# Designing a minibinder for a rhodanese-related sulfurtransferase

A tryptophan in a loop near the C terminus marks the site on our target, a rhodanese-related sulfurtransferase from Betaproteobacteria. The binder, a 94-residue miniprotein, lays its β-sheet against this loop and a neighboring helix. Every structure and binding effect described here is computed rather than measured.

Target sequence: MPVQALSTAFANGAAPSRHAGAQASSAPAPSATTSHPILERARATAQAQGTPYAGGVTPKEAWELFSSGAAALVDVRTAEERKFVGHVPETLHVAWATGTALNRNPRFVKELEAKVKKDQPVLLLCRSGKRSALAAEAAAKAGFTQVFNILEGFEGDLDEQQQRGALGGWRHAALPWVQD

Starting binder: MEIDFENLTFYVKINKYGPGKYSVYGRVRIKENPEKYKEKAKKMAEIMKEKFGSRVQASMNLKQGKVWYNVHGLTEEEAKEAEKKLVELAEKLQ

Structure prediction before any mutation:
């Protein structure tokens, strides 16, 4: 079966409907082409899994979204983690928990609202993806409609030797980051 | 380190992310007329790829005047070389 997988697919050829995907001056209601394909896939997976926030993305997907301007990136780790373990430059910071005891920050939602809009795509980053999933759920309950979790986090999960970095994470993926 | 050129600033940093594994992060911030830099920024990435191959990642958001370069999988000596080359090329973006 020869496919033309897509006649449709040829922007080149128009399009199925060419003006549906363009930035027009009469800015029509947002269409699928105004939503990044990574985010569309993440939402579909989240809906199928019953995830209580908009979805998850890998670190490589998060970099593409952030570096292109399609989403904001918020680090929800402690200030100490950003300083001493490292962080993604030029991202926002709203701690989910603070201090070395990781006491939950009761102002998390209020602080997040001060930095990003509730209808804006936002990606949450923590150490391994667990705190940021909780933070994403809290944000979704507070009315954020496009909050996504960055799977694997900055450092990734612990391996059998109780070390991070071998099983995944932002640094494992060799994405841009800095440290003191 | 951050270097201020006439129409852009350049931030560059070497990171160690594992035993013998280094990366170099570089970010250009363009002060005015960022769209005029699109082809130069692409050329800079091509030049880096001639030496470091697929270890070079580049991305840009010209509406915000940002161009990002990351070179990973490097030895310490390669990271020093990549840092120097990125600085040299950022200066030529002017």
């Amino acid at each position: 079966m020869p496919v033309q997988a897509l006649s449709t697919a040829f922007a080149n050829g128009a399009a199925p409907s060419r003006h549906a995907g363009a930035q027009a001056s009469s800015a029509p209601a947002p269409s699928a082409t105004t939503s990044h394909p990574i985010l569309e896939r993440a939402r579909a997976t989240a809906q199928a899994q019953g995830t209580p926030y908009a979805g998850g993305v890998t670190p490589k997907e998060a970099w593409e979204l952030f570096s292109s301007g399609a989403a904001a990136l918020v680090d929800v780790r402690t200030a100490e983690e950003r300083k001493f373990v490292g962080h993604v430059p030029e991202t926002l910071h709203v701690a989910w928990a603070t201090g070395t005891a990781l006491n939950r920050n009761p102002r998390f939602v209020k602080e997040l609202e001060a930095k990003v809009k509730k209808d804006q795509p936002v990606l949450l980053l923590c150490r391994s993806g667990k705190r940021s999933a909780l933070a994403a759920e809290a944000a979704a309950k507070a009315g954020f409609t496009q909050v996504f979790n960055i799977l694997e986090g900055f450092e990734g999960d612990l391996d059998e030797q109780q070390q991070r970095g071998a099983l995944g994470g932002w640094r494992h993926a060799a994405l841009p980051w800095v440290q003191d | 380190m951050e270097i201020d050129f006439e129409n852009l600033t350049f931030y560059v940093k070497i990171n160690k992310y594992g035993p013998g594994k280094y990366s170099v992060y570089g970010r250009v911030r363009i002060k005015e007329n960022p769209e005029k830099y699109k082809e130069k920024a692409k050329k800079m990435a091509e030049i880096m790829k001639e030496k470091f191959g697929s270890r070079v990642q580049a991305s840009m958001n010209l509406k915000q005047g940002k161009v990002w370069y990351n070179v990973h999988g490097l030895t310490e000596e390669e990271a020093k070389e990549a840092e120097k080359k990125l600085v040299e090329l950022a200066e030529k973006l002017q």

Each mutant is made from, and compared with, the current lead, meaning the best design so far. Replacements are always in the binder.

## Strand 2 and the target's loops

What happens with Asn15→Phe, on strand 2?

Prediction: The mutant is expected to be a weaker binder. Asn15 hydrogen-bonds to the backbone of target Trp177 and Gln179 and rests against target Trp177 and Val178. Phenylalanine's side chain cannot form those bonds, which may explain why no reliable complex emerges.

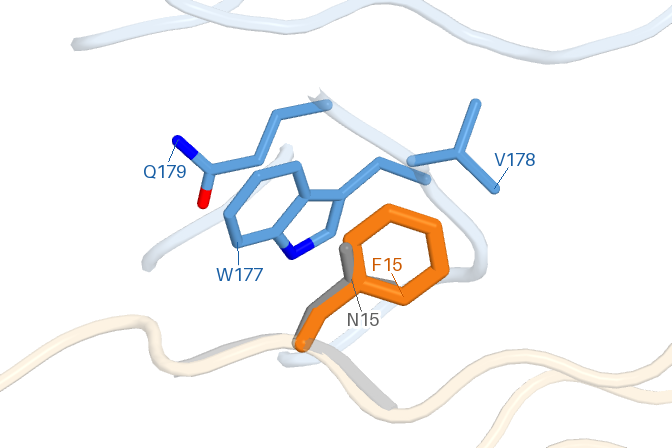
Asn15→Phe overlaid on the earlier pose, with the old side chain gray, the new one orange, and target Trp177, Val178 and Gln179 blue. In every panel, a dashed line is a polar contact in that particular model; some don't hold up in repeat predictions, and the text doesn't count them.

How does the smaller Asn15→Ile fare?

Prediction: It is expected to reduce affinity. Isoleucine is nearer asparagine in size, yet the binder's placement is again uncertain, suggesting that the polar amide matters.

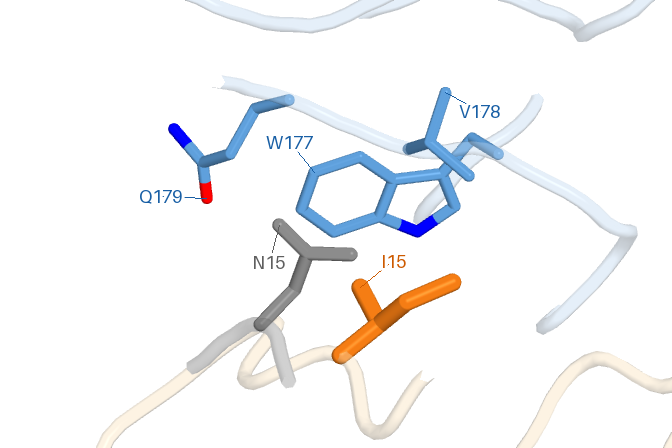
Asn15→Ile beside target Trp177, Val178 and Gln179.

What about Asn15→Trp with Asn61→Thr, on strand 4?

Prediction: The pair is predicted to be deleterious. It removes both the amide at 15 and the one lying against target Ser68. No dependable binding mode results, and the two effects cannot be separated.

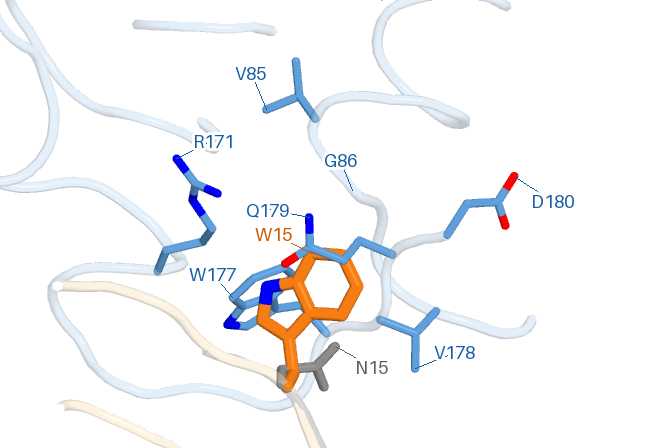
Asn15→Trp overlaid on the earlier pose, near target Arg171 and Trp177 through Asp180.

What follows from Tyr11→Glu on strand 2 and Lys66→Glu on strand 5?

Prediction: A weaker binder is expected. Tyr11 only grazes target Val178, whereas Lys66 forms a salt bridge with target Glu90. The mutant cannot be placed reliably, perhaps because Glu66 repels that carboxylate, although either replacement could contribute.

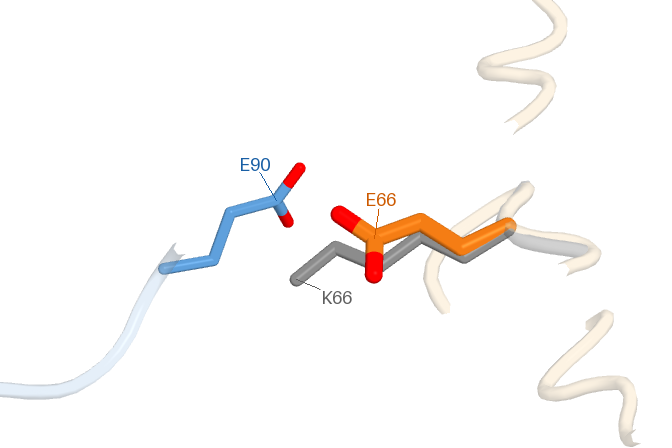
Lys66→Glu overlaid on the earlier pose, beside target Glu90.

What does Gly18→Lys do on strand 2?

Prediction: It is predicted to be beneficial, and this mutant becomes the current lead. Glycine has no lasting target contact, and lysine merely brushes target His172. So light a touch does not explain the gain.

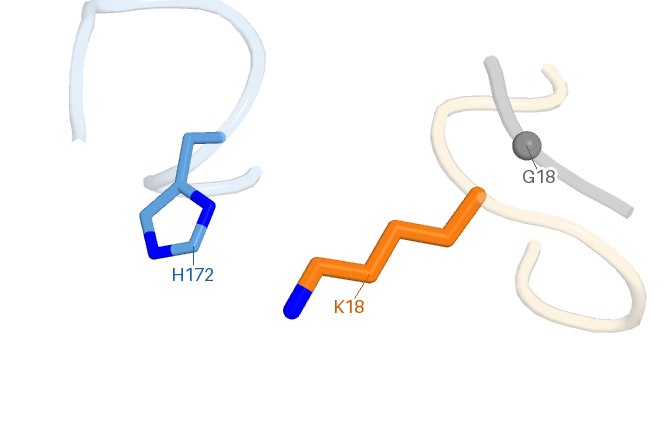
Gly18→Lys near target His172.

## Strand 4 and the target's helix

How does lengthening an amide with Asn61→Gln play out?

Prediction: The replacement is expected to reduce affinity. Asn61 lies against target Ser68. Glutamine touches target Ser67, Ser68 and Gly69 and hydrogen-bonds to the backbone of target Phe66, while the binder shifts. More local contacts need not mean a better overall fit.

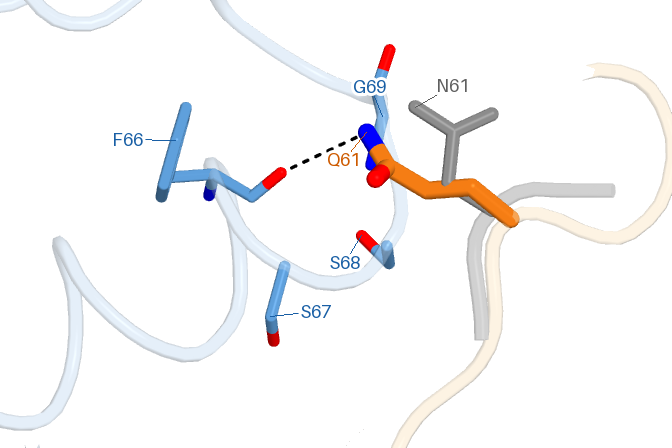
Asn61→Gln with target Phe66 through Gly69.

What of the strand 4 neighbors Ala58→Met and Ser59→His?

Prediction: Together they are predicted to be deleterious. Neither residue at 58 steadily touches the target. Ser59 contacts and hydrogen-bonds to target Ser67, whereas histidine does both with target Trp63. The binder moves, gaining a bond from its Lys13 to the target Gln179 backbone but separating its Trp68 from target Phe66. Added bulk at either position may be responsible.

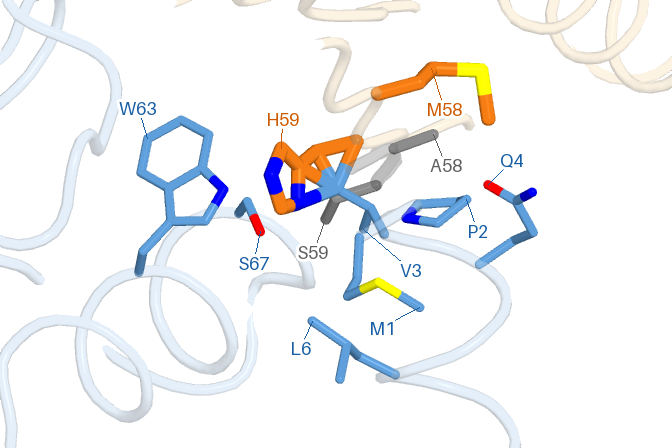
Ser59→His and Ala58→Met with target Trp63, Ser67 and N-terminal residues.

How do Gly26→Ala on strand 3 and Gln57→Phe on strand 4 perform?

Prediction: They are expected to enhance affinity, and both enter the current lead. Position 26 has no persistent target contact before or after. Gln57 skims target Ala174 and Leu175, but phenylalanine settles against target Trp63, Leu175 and Pro176, a nonpolar patch suited to an aromatic ring.

The binder shifts, adding contacts from its Lys13, Asn15 and Tyr25 to the C-terminal loop while losing some with target Phe66, Ser67 and Ser68. The ring is a plausible cause of the gain, but this mutant does not isolate it.

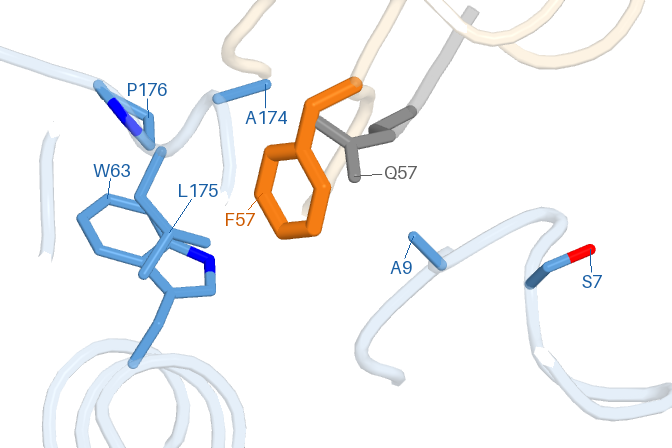
Gln57→Phe among target Ala9, Trp63, Ala174, Leu175 and Pro176.

## Across the sheet face

What is the effect of Tyr25→Met, on strand 3?

Prediction: A much weaker binder is expected. Tyr25 spans target Pro89, Pro176, Trp177 and Val178. With methionine, no convincing complex forms, probably because a flexible chain cannot match the broad ring's fit against prolines.

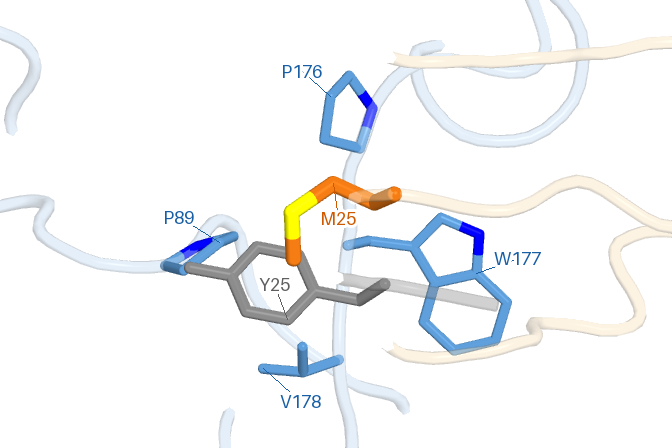
Tyr25→Met with target Pro89, Pro176, Trp177 and Val178.

And Lys13→Tyr, on strand 2?

Prediction: This is predicted to be strongly deleterious. Lys13 donates a hydrogen bond to the backbone of target Gln179. A rigid phenol may be unable to reach the same spot, and the mutant's position is unresolved.

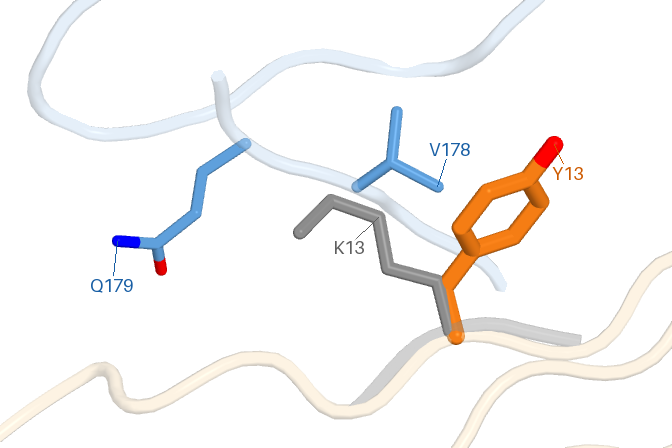
Lys13→Tyr overlaid on the earlier pose, beside target Val178 and Gln179.

What comes of Met60→Leu on strand 4 with Lys63→Gln in the following loop?

Prediction: The combination is expected to reduce affinity. Met60 lies against target Phe10, while leucine only grazes target Val3, and position 63 has no regular partner either way. The binder shifts and gains some contacts, but its Lys13 and Asn15 lose their bonds to the target Gln179 backbone, which may outweigh the gains.

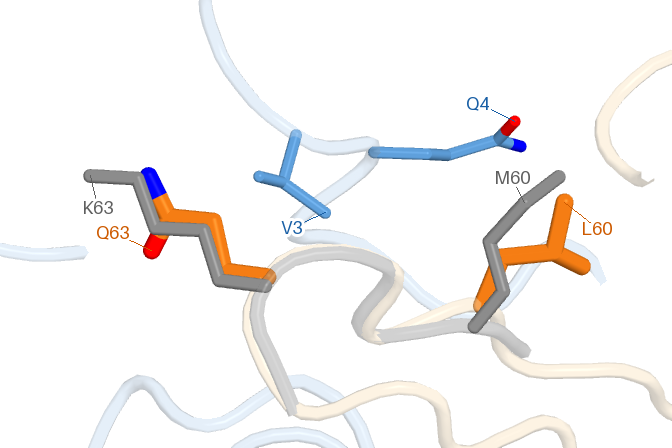
Met60→Leu and Lys63→Gln with target Val3 and Gln4, the old binder overlaid on the new pose.

How about Ser59→Glu with Lys63→Ser?

Prediction: The mutant is expected to be a far weaker binder. In the current lead, Ser59 touches and hydrogen-bonds to target Trp63, while Lys63 has no stable contact. No trustworthy arrangement emerges. A larger, charged group may fit poorly beside the indole, though the loop replacement could also matter.

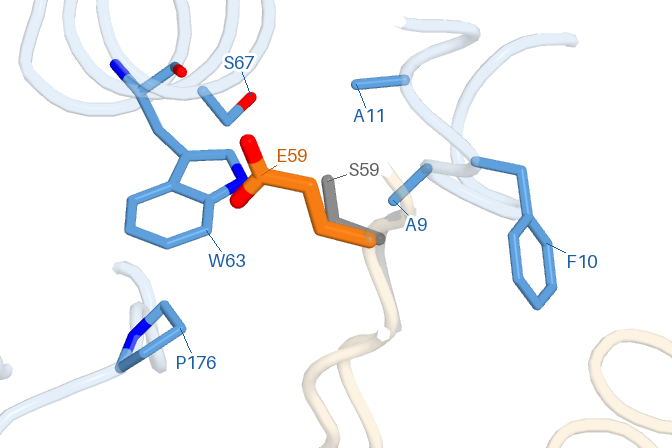
Ser59→Glu overlaid on the earlier pose, near target Phe10, Trp63 and Ser67.

What if Asn15→Glu accompanies Ala41→Met, on helix 1?

Prediction: The pair is expected to reduce affinity sharply. Ala41 just reaches target Phe10, whereas Asn15 bonds to the backbone of target Trp177 and Gln179. Charged glutamate cannot donate hydrogen bonds, a possible reason the complex becomes uncertain, but methionine's share is unknown.

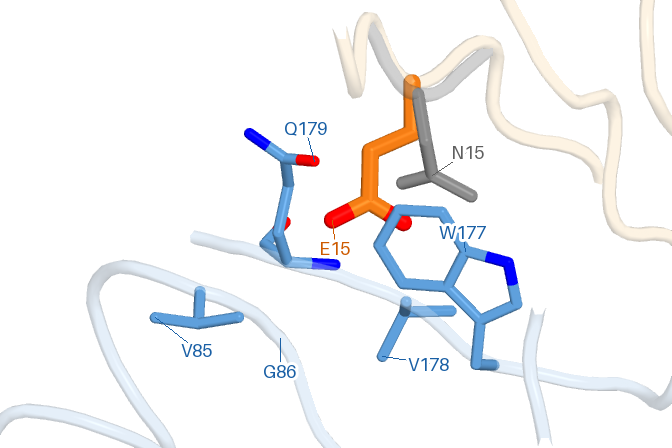
Asn15→Glu overlaid on the earlier pose, near target Trp177, Val178 and Gln179.

What do the aromatic exchanges Phe57→Tyr and Trp68→Phe, on strands 4 and 5, bring?

Prediction: They are predicted to be highly deleterious. Tyr57 keeps target Trp63 but loses target Leu175 and Pro176. Phe68 retains tryptophan's contacts with target Trp63 and Ser67 and adds target Glu90. The shifted binder also loses its Lys13 and Asn15 bonds to target Gln179. Either the added hydroxyl or the smaller ring could disturb the fit.

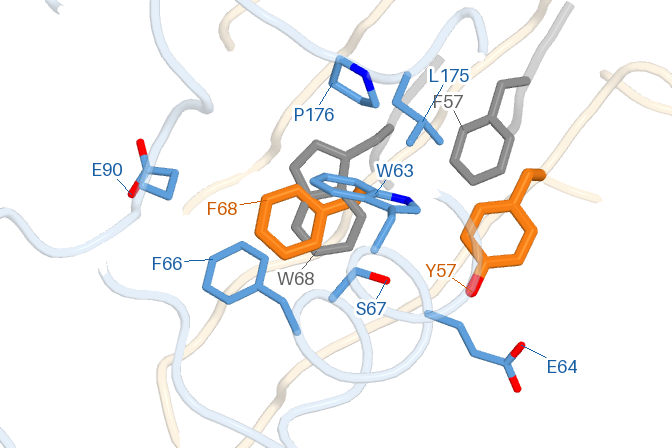
Phe57→Tyr and Trp68→Phe with target Trp63, Ser67, Glu90, Leu175 and Pro176.

## The binder's helices and the sheet beside them

What does reversing a charge on helix 1, Lys38→Glu, do?

Prediction: A stronger binder is expected, and Glu38 joins the current lead. Neither side chain consistently touches the target, so the contacts leave this unexplained.

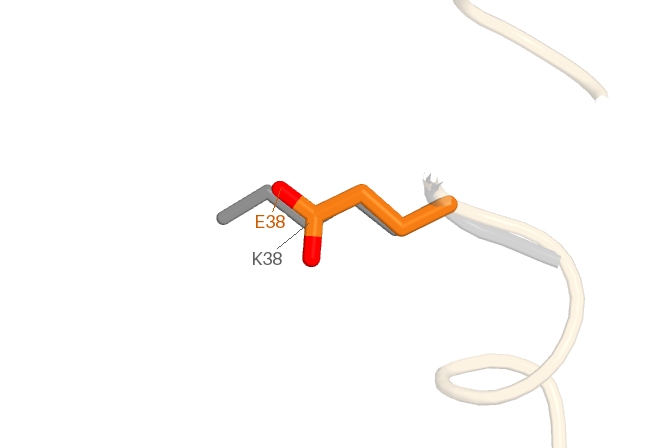
Lys38→Glu, the old binder overlaid on the new pose, with no target residue close enough to draw.

What happens on restoring the original residue with Phe57→Gln?

Prediction: This is expected to reduce affinity greatly. Glutamine loses target Trp63 and only skims target Ala174, Leu175 and Pro176. The binder shifts, gaining a salt bridge from its Arg27 to target Glu90 but losing bonds from its Asn15 and Lys16 to target Gln179. Because binder Ala26 remains, this mutant isolates the value of phenylalanine.

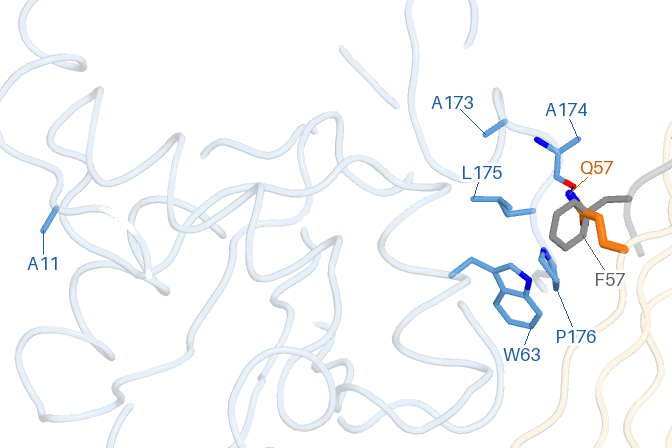
Phe57→Gln with target Trp63, Ala174, Leu175 and Pro176.

Next door, how does Ala58→Pro fare?

Prediction: It is predicted to be severely deleterious. Both residues touch target Phe10, but the binder moves and its Phe57 leaves target Trp63, Leu175 and Pro176. Proline restricts the backbone and lacks an amide hydrogen, so it probably distorts the strand.

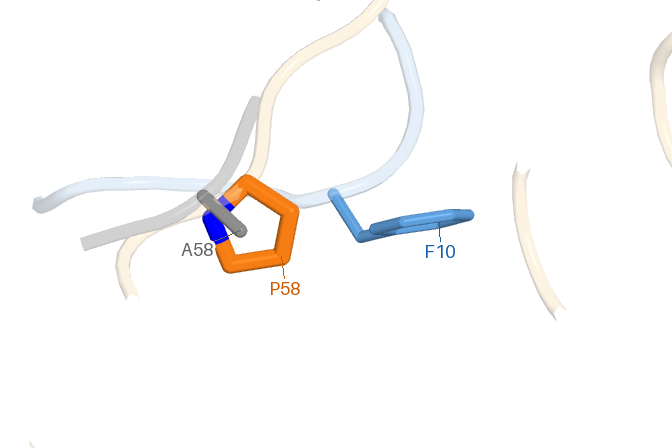
Ala58→Pro beside target Phe10.

What results from Asp4→Glu on strand 1 and Lys85→Leu on helix 2?

Prediction: The pair is predicted to be beneficial and is carried forward. Neither position engages the target steadily, before or after, so contacts offer no explanation.

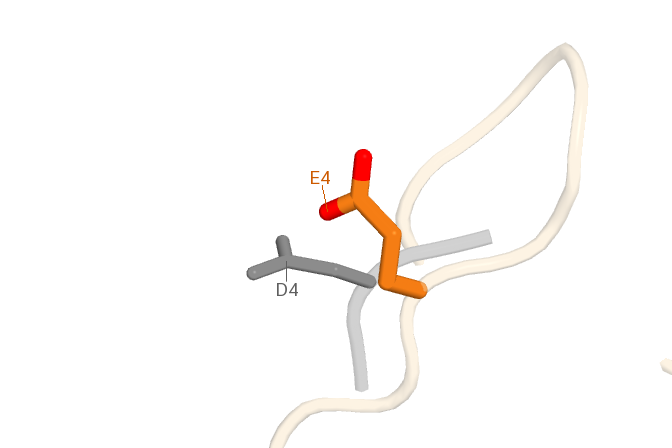
Asp4→Glu, with no target residue close enough to draw.

## The whole interface

The best design carries Asp4→Glu, Gly18→Lys, Gly26→Ala, Lys38→Glu, Gln57→Phe and Lys85→Leu. It is expected to be a much stronger binder than the starting design, and its interface is modelled with confidence.

Final binder: MEIEFENLTFYVKINKYKPGKYSVYARVRIKENPEKYEEKAKKMAEIMKEKFGSRVFASMNLKQGKVWYNVHGLTEEEAKEAEKLLVELAEKLQ

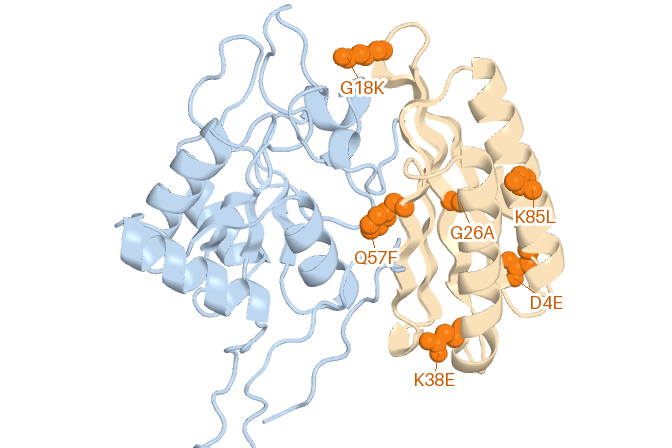
The final complex, with the target pale blue, the binder pale orange, and side chains that differ from the start as orange spheres.

Along the target's C-terminal backbone, the predictions favor hydrogen-bond donors: binder Asn15 for target Trp177 and Gln179, and binder Lys13 for target Gln179. Lysine is also preferred to glycine at binder position 18, where it reaches the target Arg164 backbone in the final model.

Around target Pro176 they favor aromatic rings, with binder Tyr25 extending to target Pro89 and binder Phe57 to target Trp63 and Leu175. Binder Ser59 and Trp68 beside target Trp63, binder Met60 on target Phe10, and binder Lys66 opposite target Glu90 also appear worth keeping, although each is changed only in combination.

The predictions argue against hydrophobic residues, and probably acidic ones, at binder position 15, and against tyrosine at 13, glutamine at 61, or losing the ring at 25 or 57. They also disfavor proline at 58, where the final binder's backbone pairs with that of target Phe10.